Reading a nanobody interface with cytochrome c6

The starting design is a nanobody (VHH) that sits against cytochrome c6 from an unclassified Moorena, using all three CDR loops and part of its framework. Every structure and outcome here is a computational prediction, and none comes from an assay. Residues are numbered sequentially along each chain, without an antibody numbering scheme.

Target sequence: MDPAALAKSAQVFAGNCASCHAGGKNLINAQKTLKKDALEKYGMYSKDKIVYQITNGKPPMPAFKGRLKPDVITALADYVLYQADNGWQ

Starting nanobody: QVQLVESGGGLVQAGGSLRLSCAASGYIYSAFLVGWFRQAPGKEREGVAAMQVSDGYILYADSVKGRFTISRDKGKNTVYLQMDSLKPEDTATYYCAAFEFSDDYSIEVHWGQGTQVTVSS

Structure prediction before any mutation:
């Protein structure tokens, strides 16, 4: 992942996702984390599926369509996968 | 600014019931999610029950399903948590929270101060 894109995606994640997903956790549904093992367990270790869920939401997670541009959503999905592969450091 | 105030906590014996209330000091028009969270000493804060404001979708933590019920009062800024069949493991500080979108592509969370629930064996 490009270093500049990583830094930007970290800022977007901090503003839009970290309220529930700080450190790759899930405040609302503690078992469905963004950690690699949870993503694999729940069939979410896929860029396309992460893009879809950020775009459309999945109750209680809101949809970000119309709030974040599609290229930003794609970069967030890449960021989540990058962090999951690296243990959310 | 919106303030959330929890009430209804206390000491109860295992198997007992409590009803928590969360009153907002203003009307939350832009919240998309409201819910109840808890934190026991030495543990991370975790979701107990959450309600999506737009359609009333409800998610419960597995540990409380069938025992706890989230609800809200129509026409009021009040959210409730009915807690039945309480267990010592439910002992925690309980918080309500409201999640809002802000205009600058961020999410703002409003937390209450918490109410203590203690379940004795």
């Amino acid at each position: 992942m490009d270093p500049a894109a990583l830094a930007k995606s970290a800022q977007v994640f901090a503003g839009n996702c970290a309220s529930c997903h700080a450190g790759g956790k899930n405040l609302i549904n503690a078992q469905k984390t963004l950690k690699k093992d949870a993503l694999e367990k729940y069939g979410m270790y896929s860029k396309d599926k992460i893009v879809y869920q950020i775009t459309n939401g999945k109750p209680p997670m809101p949809a970000f369509k119309g709030r974040l541009k599609p290229d930003v959503i794609t970069a967030l999905a890449d960021y989540v996968l990058y962090q999951a592969d690296n243990g959310w450091q | 600014q919106v303030q959330l105030v929890e009430s209804g906590g206390g000491l109860v014996q295992a198997g007992g019931s409590l009803r928590l209330s969360c009153a907002a000091s203003g009307y939350i028009y832009s919240a998309f999610l409201v819910g109840w969270f808890r934190q026991a000493p030495g543990k991370e804060r975790e979701g107990v029950a959450a309600m999506q404001v737009s359609d009333g979708y409800i998610l419960y933590a597995d540990s409380v399903k069938g025992r706890f019920t989230i609800s809200r009062d129509k026409g009021k800024n009040t959210v409730y948590l009915q807690m039945d069949s309480l267990k010592p493991e439910d002992t925690a500080t309980y918080y309500c929270a409201a999640f809002e979108f802000s205009d600058d592509y961020s999410i703002e969370v409003h937390w209450g101060q918490g109410t203590q629930v203690t379940v004795s064996s």

The binder's Phe37, Trp111 and CDR3 residue Phe99 gather around the target's Leu27, while its Gly47 makes a backbone hydrogen bond to that leucine and its Glu44 forms a salt bridge with target Lys25. CDR1 and CDR2 cover target Ile28, Asn29, Pro59, Pro60 and Pro62. The rest of CDR3 reaches target Gly15, Asn16, Phe64 and Arg67. All edits are to the binder.

The first design makes Phe101Trp/Tyr105Asp in CDR3, and the modelled interaction gets stronger. Trp101 lies against target Pro62, Phe64 and Arg67, as the phenylalanine did, but with a broader ring. Asp105 gives up the tyrosine's backbone hydrogen bond to target Asn16 and forms a salt bridge with target Arg67. Either the extra surface or the charge pairing could be responsible. Both edits are carried forward in the running best.

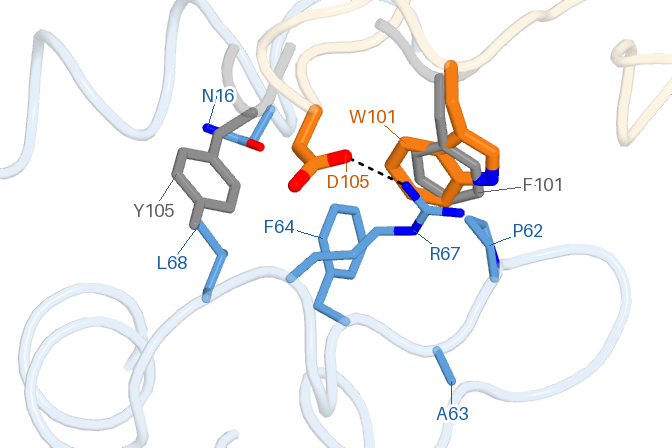
Phe101Trp/Tyr105Asp near target Asn16, Pro62, Phe64 and Arg67, with old side chains in gray, new ones in orange and target residues in blue. Here and below, any dashes link polar atoms that lie close in one sampled model; the text counts only contacts that most of the models share.

Tyr57Asp/Leu59Asp, in CDR2, is computed to be unfavorable. Tyr57 rested on target Pro59, which Asp57 only grazes. Asp59 stays against target Pro60 and turns the leucine's contact with target Asn29 into a hydrogen bond. That bond probably cannot repay the lost nonpolar cover and the cost of drawing carboxylates out of water.

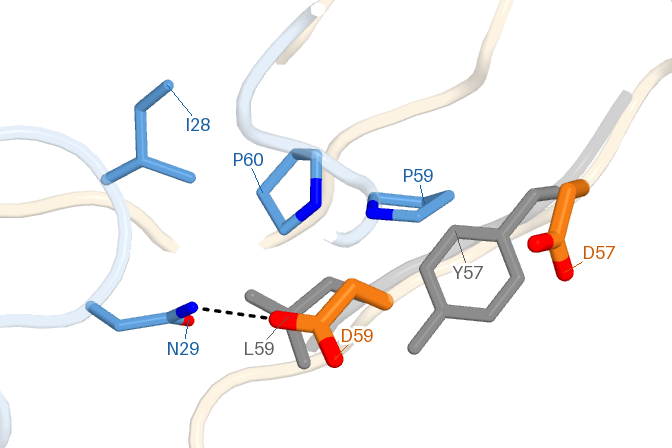
Tyr57Asp/Leu59Asp beside target Asn29, Pro59 and Pro60.

With Leu59Val/Phe99Val, the modelled interface deteriorates sharply. Val59 in CDR2 keeps the leucine's partners, target Asn29 and Pro60, but Val99 in CDR3 no longer reliably reaches target Cys20, Leu27 or Ile28. The backbone hydrogen bond from binder Ile107 also moves from target Gly15 to Ser19. A gap left by the Phe99 ring is the likeliest problem.

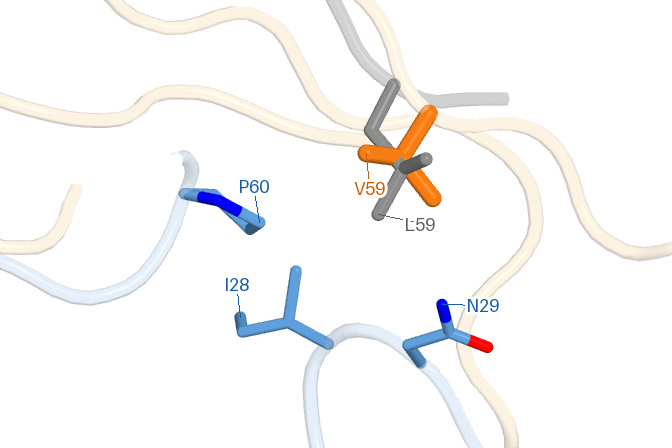
Leu59Val beside target Ile28, Asn29 and Pro60.

Next comes Ser106Arg/Ile107Val in CDR3, and the modelled interface improves. Arg106 lies against target Gly15 as the serine did, with no new salt bridge. Val107 keeps the backbone hydrogen bond to target Gly15 and, unlike the isoleucine just before this edit, touches both target Asn16 and Phe64. The shorter side chain may let the loop settle more snugly, though the edits are not tested apart. Both join the running best.

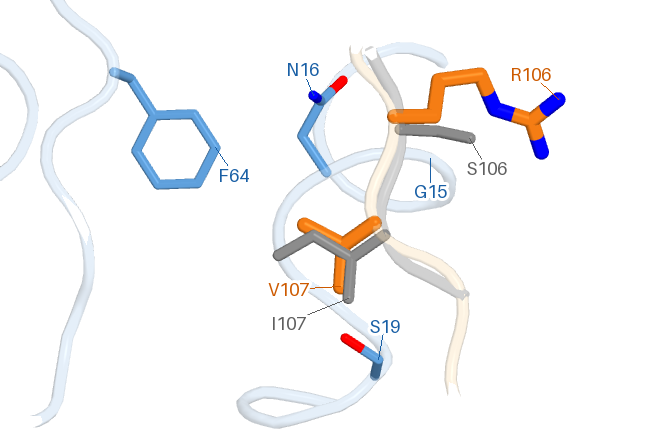
Ser106Arg/Ile107Val with target Gly15, Asn16, Ser19 and Phe64.

Phe32Tyr/Leu59Phe makes the modelled interaction weaker. In CDR1, Tyr32 keeps the contact with target Pro62 but gains no hydrogen bond to the target through its hydroxyl. Phe59 trades target Pro60 for Ile28 while staying on Asn29. Elsewhere, binder Phe99 regains contact with target Leu27, and binder Val107 loses target Asn16. These small shifts do not clearly explain the decline.

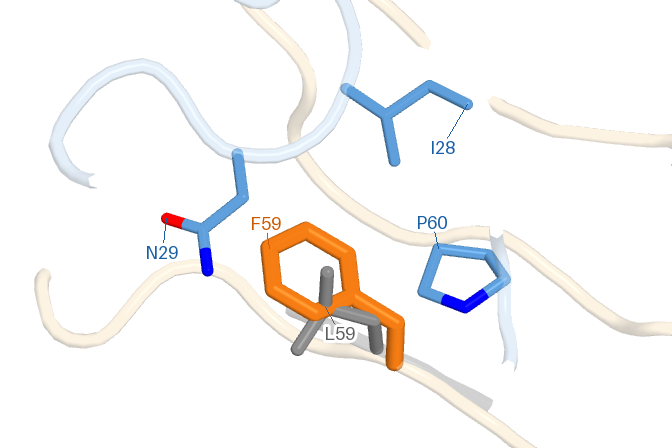
Leu59Phe with target Ile28, Asn29 and Pro60.

Leu59Phe/Glu100Ala is computed to be favorable. Phe59 again moves from target Pro60 to Ile28, a good nonpolar partner for a ring, and binder Phe99 again picks up target Leu27. Position 100 in CDR3 has no lasting contact with the target as either residue, so any effect there is presumably indirect, through loop shape or charge. Since Phe59 appears in both designs, the contrast suggests that Tyr32 hurts, Ala100 helps, or both. The running best takes on Phe59 and Ala100.

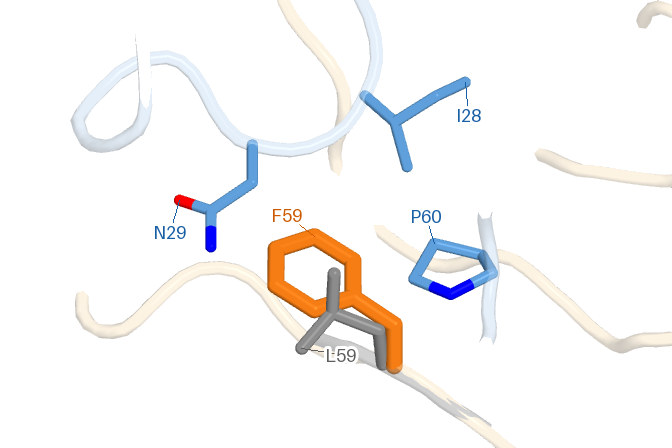
Leu59Phe, in the design that also has Glu100Ala, near target Ile28, Asn29 and Pro60.

After Phe32Ile/Leu33Gln in CDR1, the modelled interaction gets much weaker. Ile32 still meets target Pro62. Gln33 stays by target Pro60 and hydrogen bonds to its backbone, but drops the leucine's contact with target Ile28. Binder Phe99 loses Ile28 too, and binder Val107 loses target Asn16. A distant new hydrogen bond, from binder Asp62 to target Gln31, does not rescue the design. A polar amide may loosen the nonpolar cluster around target Ile28.

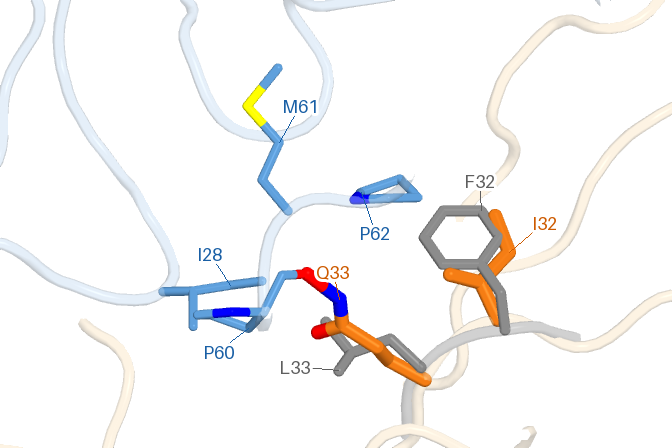
Phe32Ile/Leu33Gln near target Ile28, Pro60 and Pro62.

Tyr57Ser/Phe99Asp is computed to be strongly unfavorable. The model cannot place this binder with confidence, so there are no new contacts to read. The edits remove the ring on target Pro59 and the ring against target Cys20, Leu27 and Ile28. In the old pose, Asp99 would put a charge among nonpolar side chains, which is usually costly.

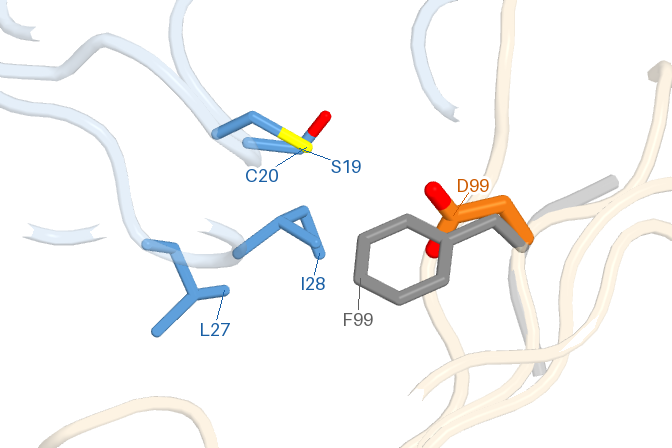
Phe99Asp, laid onto the earlier design's pose, with target Cys20, Leu27 and Ile28.

For Tyr57Leu/Arg106His, the modelled interface deteriorates markedly. Leu57 still touches target Pro59 and His106 still touches target Gly15, so the contacts do not explain the drop. Leucine may cover a proline less well than a flat ring does, and histidine lacks arginine's reach and dependable charge.

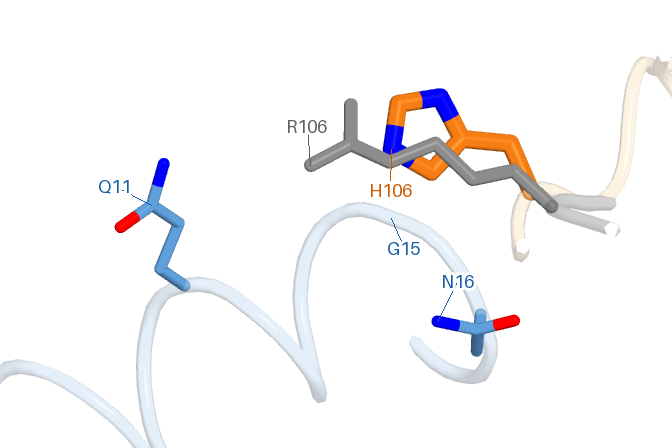
Arg106His near target Gln11, Gly15 and Asn16.

Phe59Leu/Trp101Arg leaves the modelled interaction far weaker, with no reliable placement of the binder. Leu59 was tolerated in earlier designs, so suspicion falls mainly on Arg101. It removes the ring spanning target Pro62, Phe64 and Arg67, and would bring a positive charge up to that target arginine.

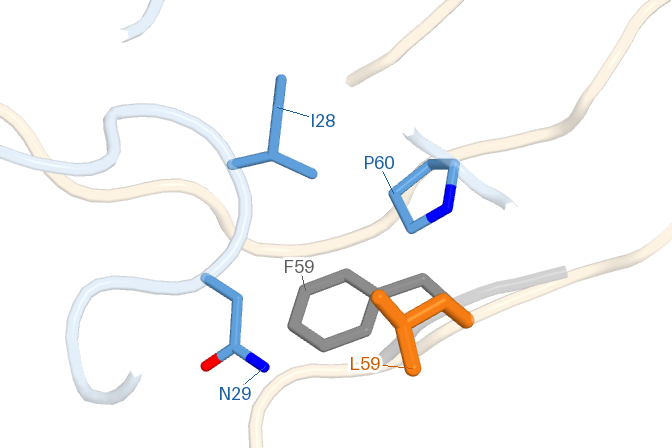
Phe59Leu, laid onto the earlier design's pose, beside target Ile28, Asn29 and Pro60.

Gln52Trp/Val107Asn is computed to be very unfavorable. In CDR2, Gln52 touched only target Pro59, whereas Trp52 extends along Pro59, Pro60, Met61 and Pro62. Asn107 keeps the bond to target Gly15 and adds hydrogen bonds to target Ser19 and the Asn16 backbone, but leaves Phe64. Binder Phe99 also loses target Ile28, and binder Asp105 lies less closely against target Arg67. The new contacts may come at the price of disturbing ones that already fit.

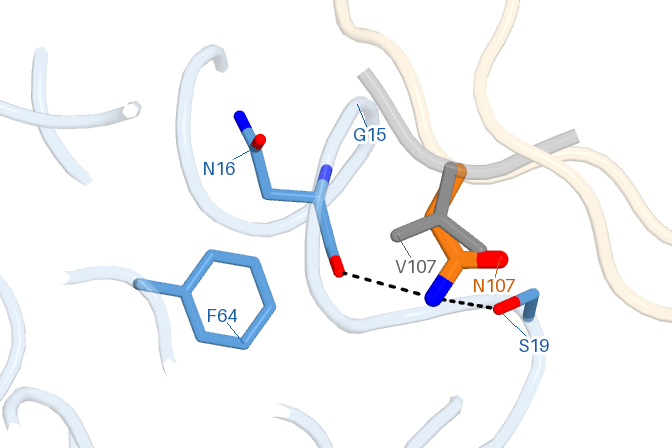
Val107Asn among target Gly15, Asn16, Ser19 and Phe64.

With Gln52Asn/Tyr57Thr, the modelled interaction weakens. Both original CDR2 side chains rested on target Pro59. Asn52 now only brushes target Pro59 and Pro60, and Thr57 hardly reaches Pro59. The replacements seem too short to cover this proline pair.

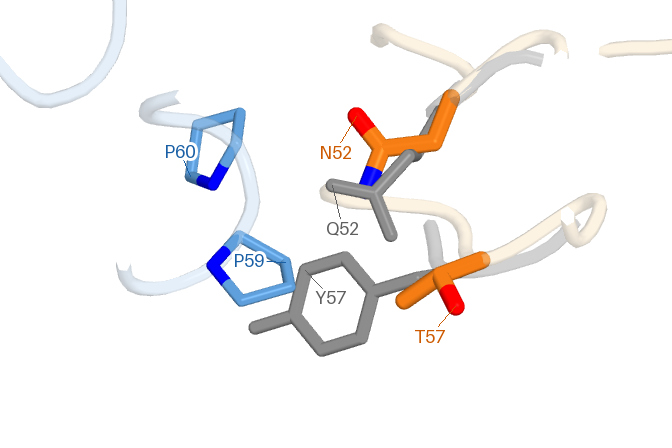
Gln52Asn/Tyr57Thr beside target Pro59 and Pro60.

Phe32Asp/Leu33Val makes the modelled interface deteriorate badly. Asp32 loses the ring's hold on target Pro62, and Val33 keeps target Pro60 but falls short of Ile28. Contacts also lapse between binder Arg45 and target Leu27, binder Phe99 and target Ile28, and the nonpolar part of the Asp105 contact with target Arg67. CDR1 bulk may therefore help seat the rest of the binder.

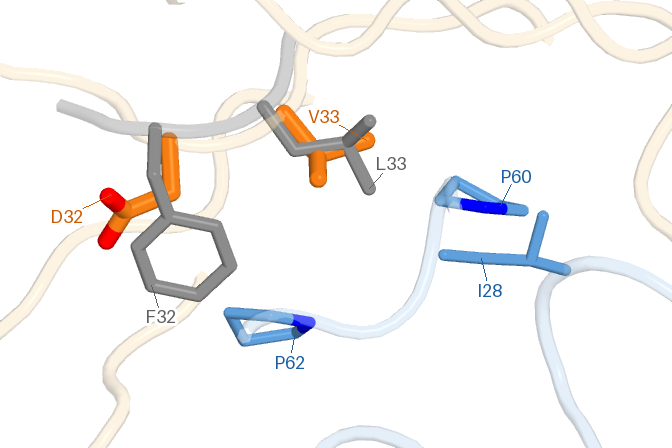
Phe32Asp/Leu33Val with target Ile28, Pro60 and Pro62.

Phe59Val/Asp105Ser is computed to be highly unfavorable. Val59 touches target Pro60 in place of Ile28 and Asn29. Ser105 loses the salt bridge and only skims target Asn16 and Arg67. Binder Phe99 and Val109 gain contact with target Ser19, while binder Phe99 and Arg45 leave target Leu27 and binder Glu44 loosens against target Lys25. The binder appears to shift when both sites are trimmed.

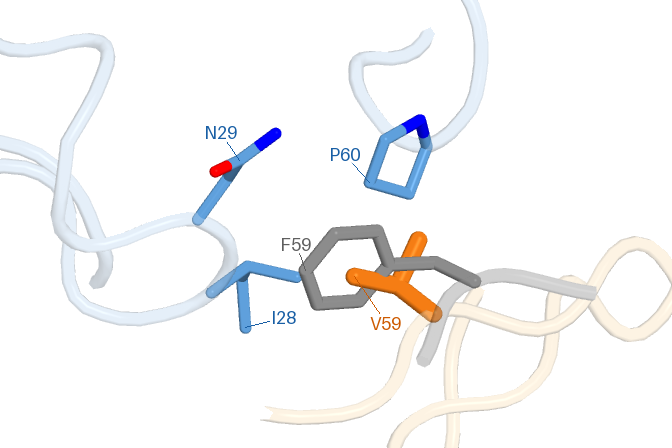
Phe59Val near target Ile28, Asn29 and Pro60.

On making Tyr57Thr/Arg106Tyr, the modelled interaction gets considerably weaker. Thr57 loses steady hold of target Pro59, while Tyr106 stays on target Gly15. Binder Phe59 moves from target Ile28 and Asn29 over to Pro59, and binder Arg45 loses target Leu27. Tyr57 may help keep its neighbor in place, although the loss of Arg106 could matter as well.

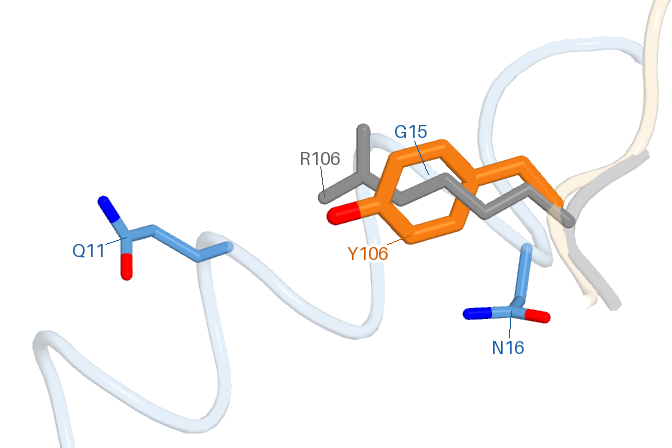
Arg106Tyr beside target Gln11, Gly15 and Asn16.

Phe32Val/Arg106Lys causes a large deterioration in the modelled interface. Val32 no longer holds target Pro62, and binder Val107 loses target Asn16. Lys106 preserves both the positive charge and the contact with target Gly15. The missing ring at 32 is the more visible cause, but lysine may also be an imperfect substitute for arginine.

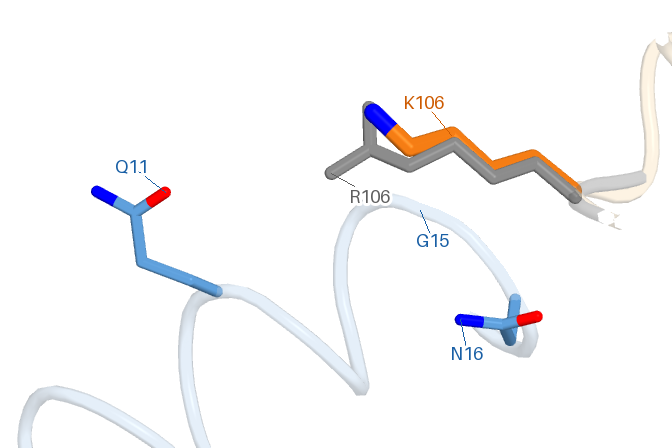
Arg106Lys with target Gln11, Gly15 and Asn16.

Phe99Val/Asp105Ser is computed to be unfavorable. Val99 again falls away from target Cys20, Leu27 and Ile28, and binder Arg45 loses Leu27. Ser105 trades the salt bridge for a hydrogen bond to target Asn16 and contact with target Arg67 and Leu68. Binder Asp104 gains a backbone hydrogen bond to target Arg67, while binder Val107 moves from target Gly15 and Asn16 to Ser19. This CDR3 rearrangement may compensate in part, since the decline is milder than in the earlier designs with either edit.

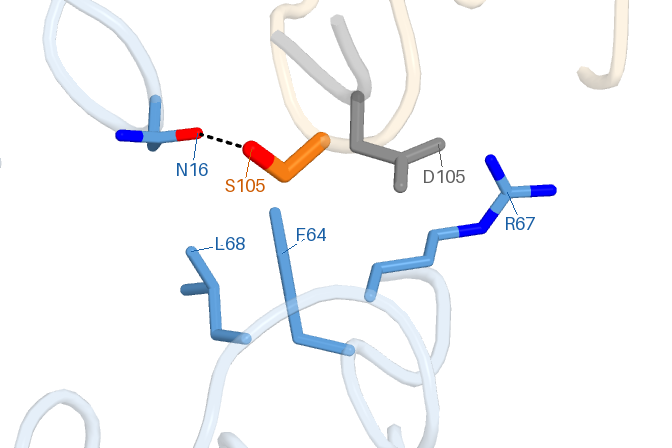
Asp105Ser among target Asn16, Phe64, Arg67 and Leu68.

The best design overall carries Leu59Phe/Glu100Ala/Phe101Trp/Tyr105Asp/Ser106Arg/Ile107Val. Its modelled interaction is much stronger than that of the starting design, and its interface is predicted with confidence.

Final nanobody: QVQLVESGGGLVQAGGSLRLSCAASGYIYSAFLVGWFRQAPGKEREGVAAMQVSDGYIFYADSVKGRFTISRDKGKNTVYLQMDSLKPEDTATYYCAAFAWSDDDRVEVHWGQGTQVTVSS

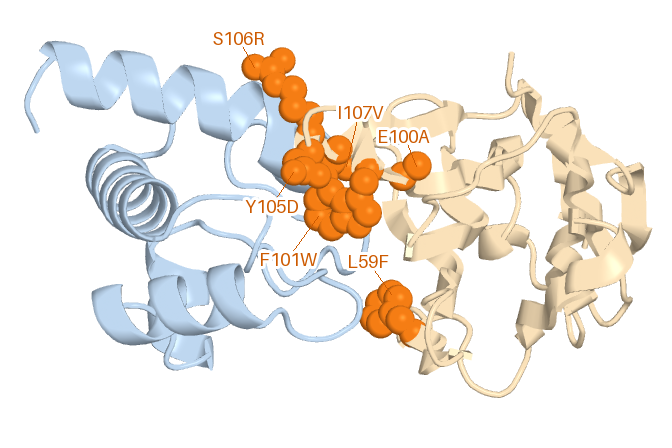
The whole final complex, with the target in pale blue, the binder in pale orange and the side chains that differ from the start as orange spheres.

For this target, the predictions favor broad nonpolar cover with a few well-placed charges, bearing in mind that every edit was judged as half of a pair. Around target Leu27 and Ile28, they favor Phe99, Leu33 and Phe59 on the binder, supported by the untouched framework residues Phe37, Arg45, Gly47 and Trp111, with Glu44 paired to target Lys25. Over the target's prolines, they favor the rings of Phe32, Tyr57 and Trp101, alongside the mid-sized Gln52. In the rest of CDR3, they favor an acidic residue at 105 facing target Arg67, arginine at 106, and a compact nonpolar residue at 107 with its backbone bonded to target Gly15. Ala100 accompanies these without a steady contact of its own.

The predictions argue against shrinking the aromatic side chains, putting acidic residues at 32, 57, 59 or 99, or placing a positive charge at 101. They also argue against giving up nonpolar fit for extra hydrogen bonds, a trade that comes with a weaker modelled interaction at binder positions 33, 59 and 107.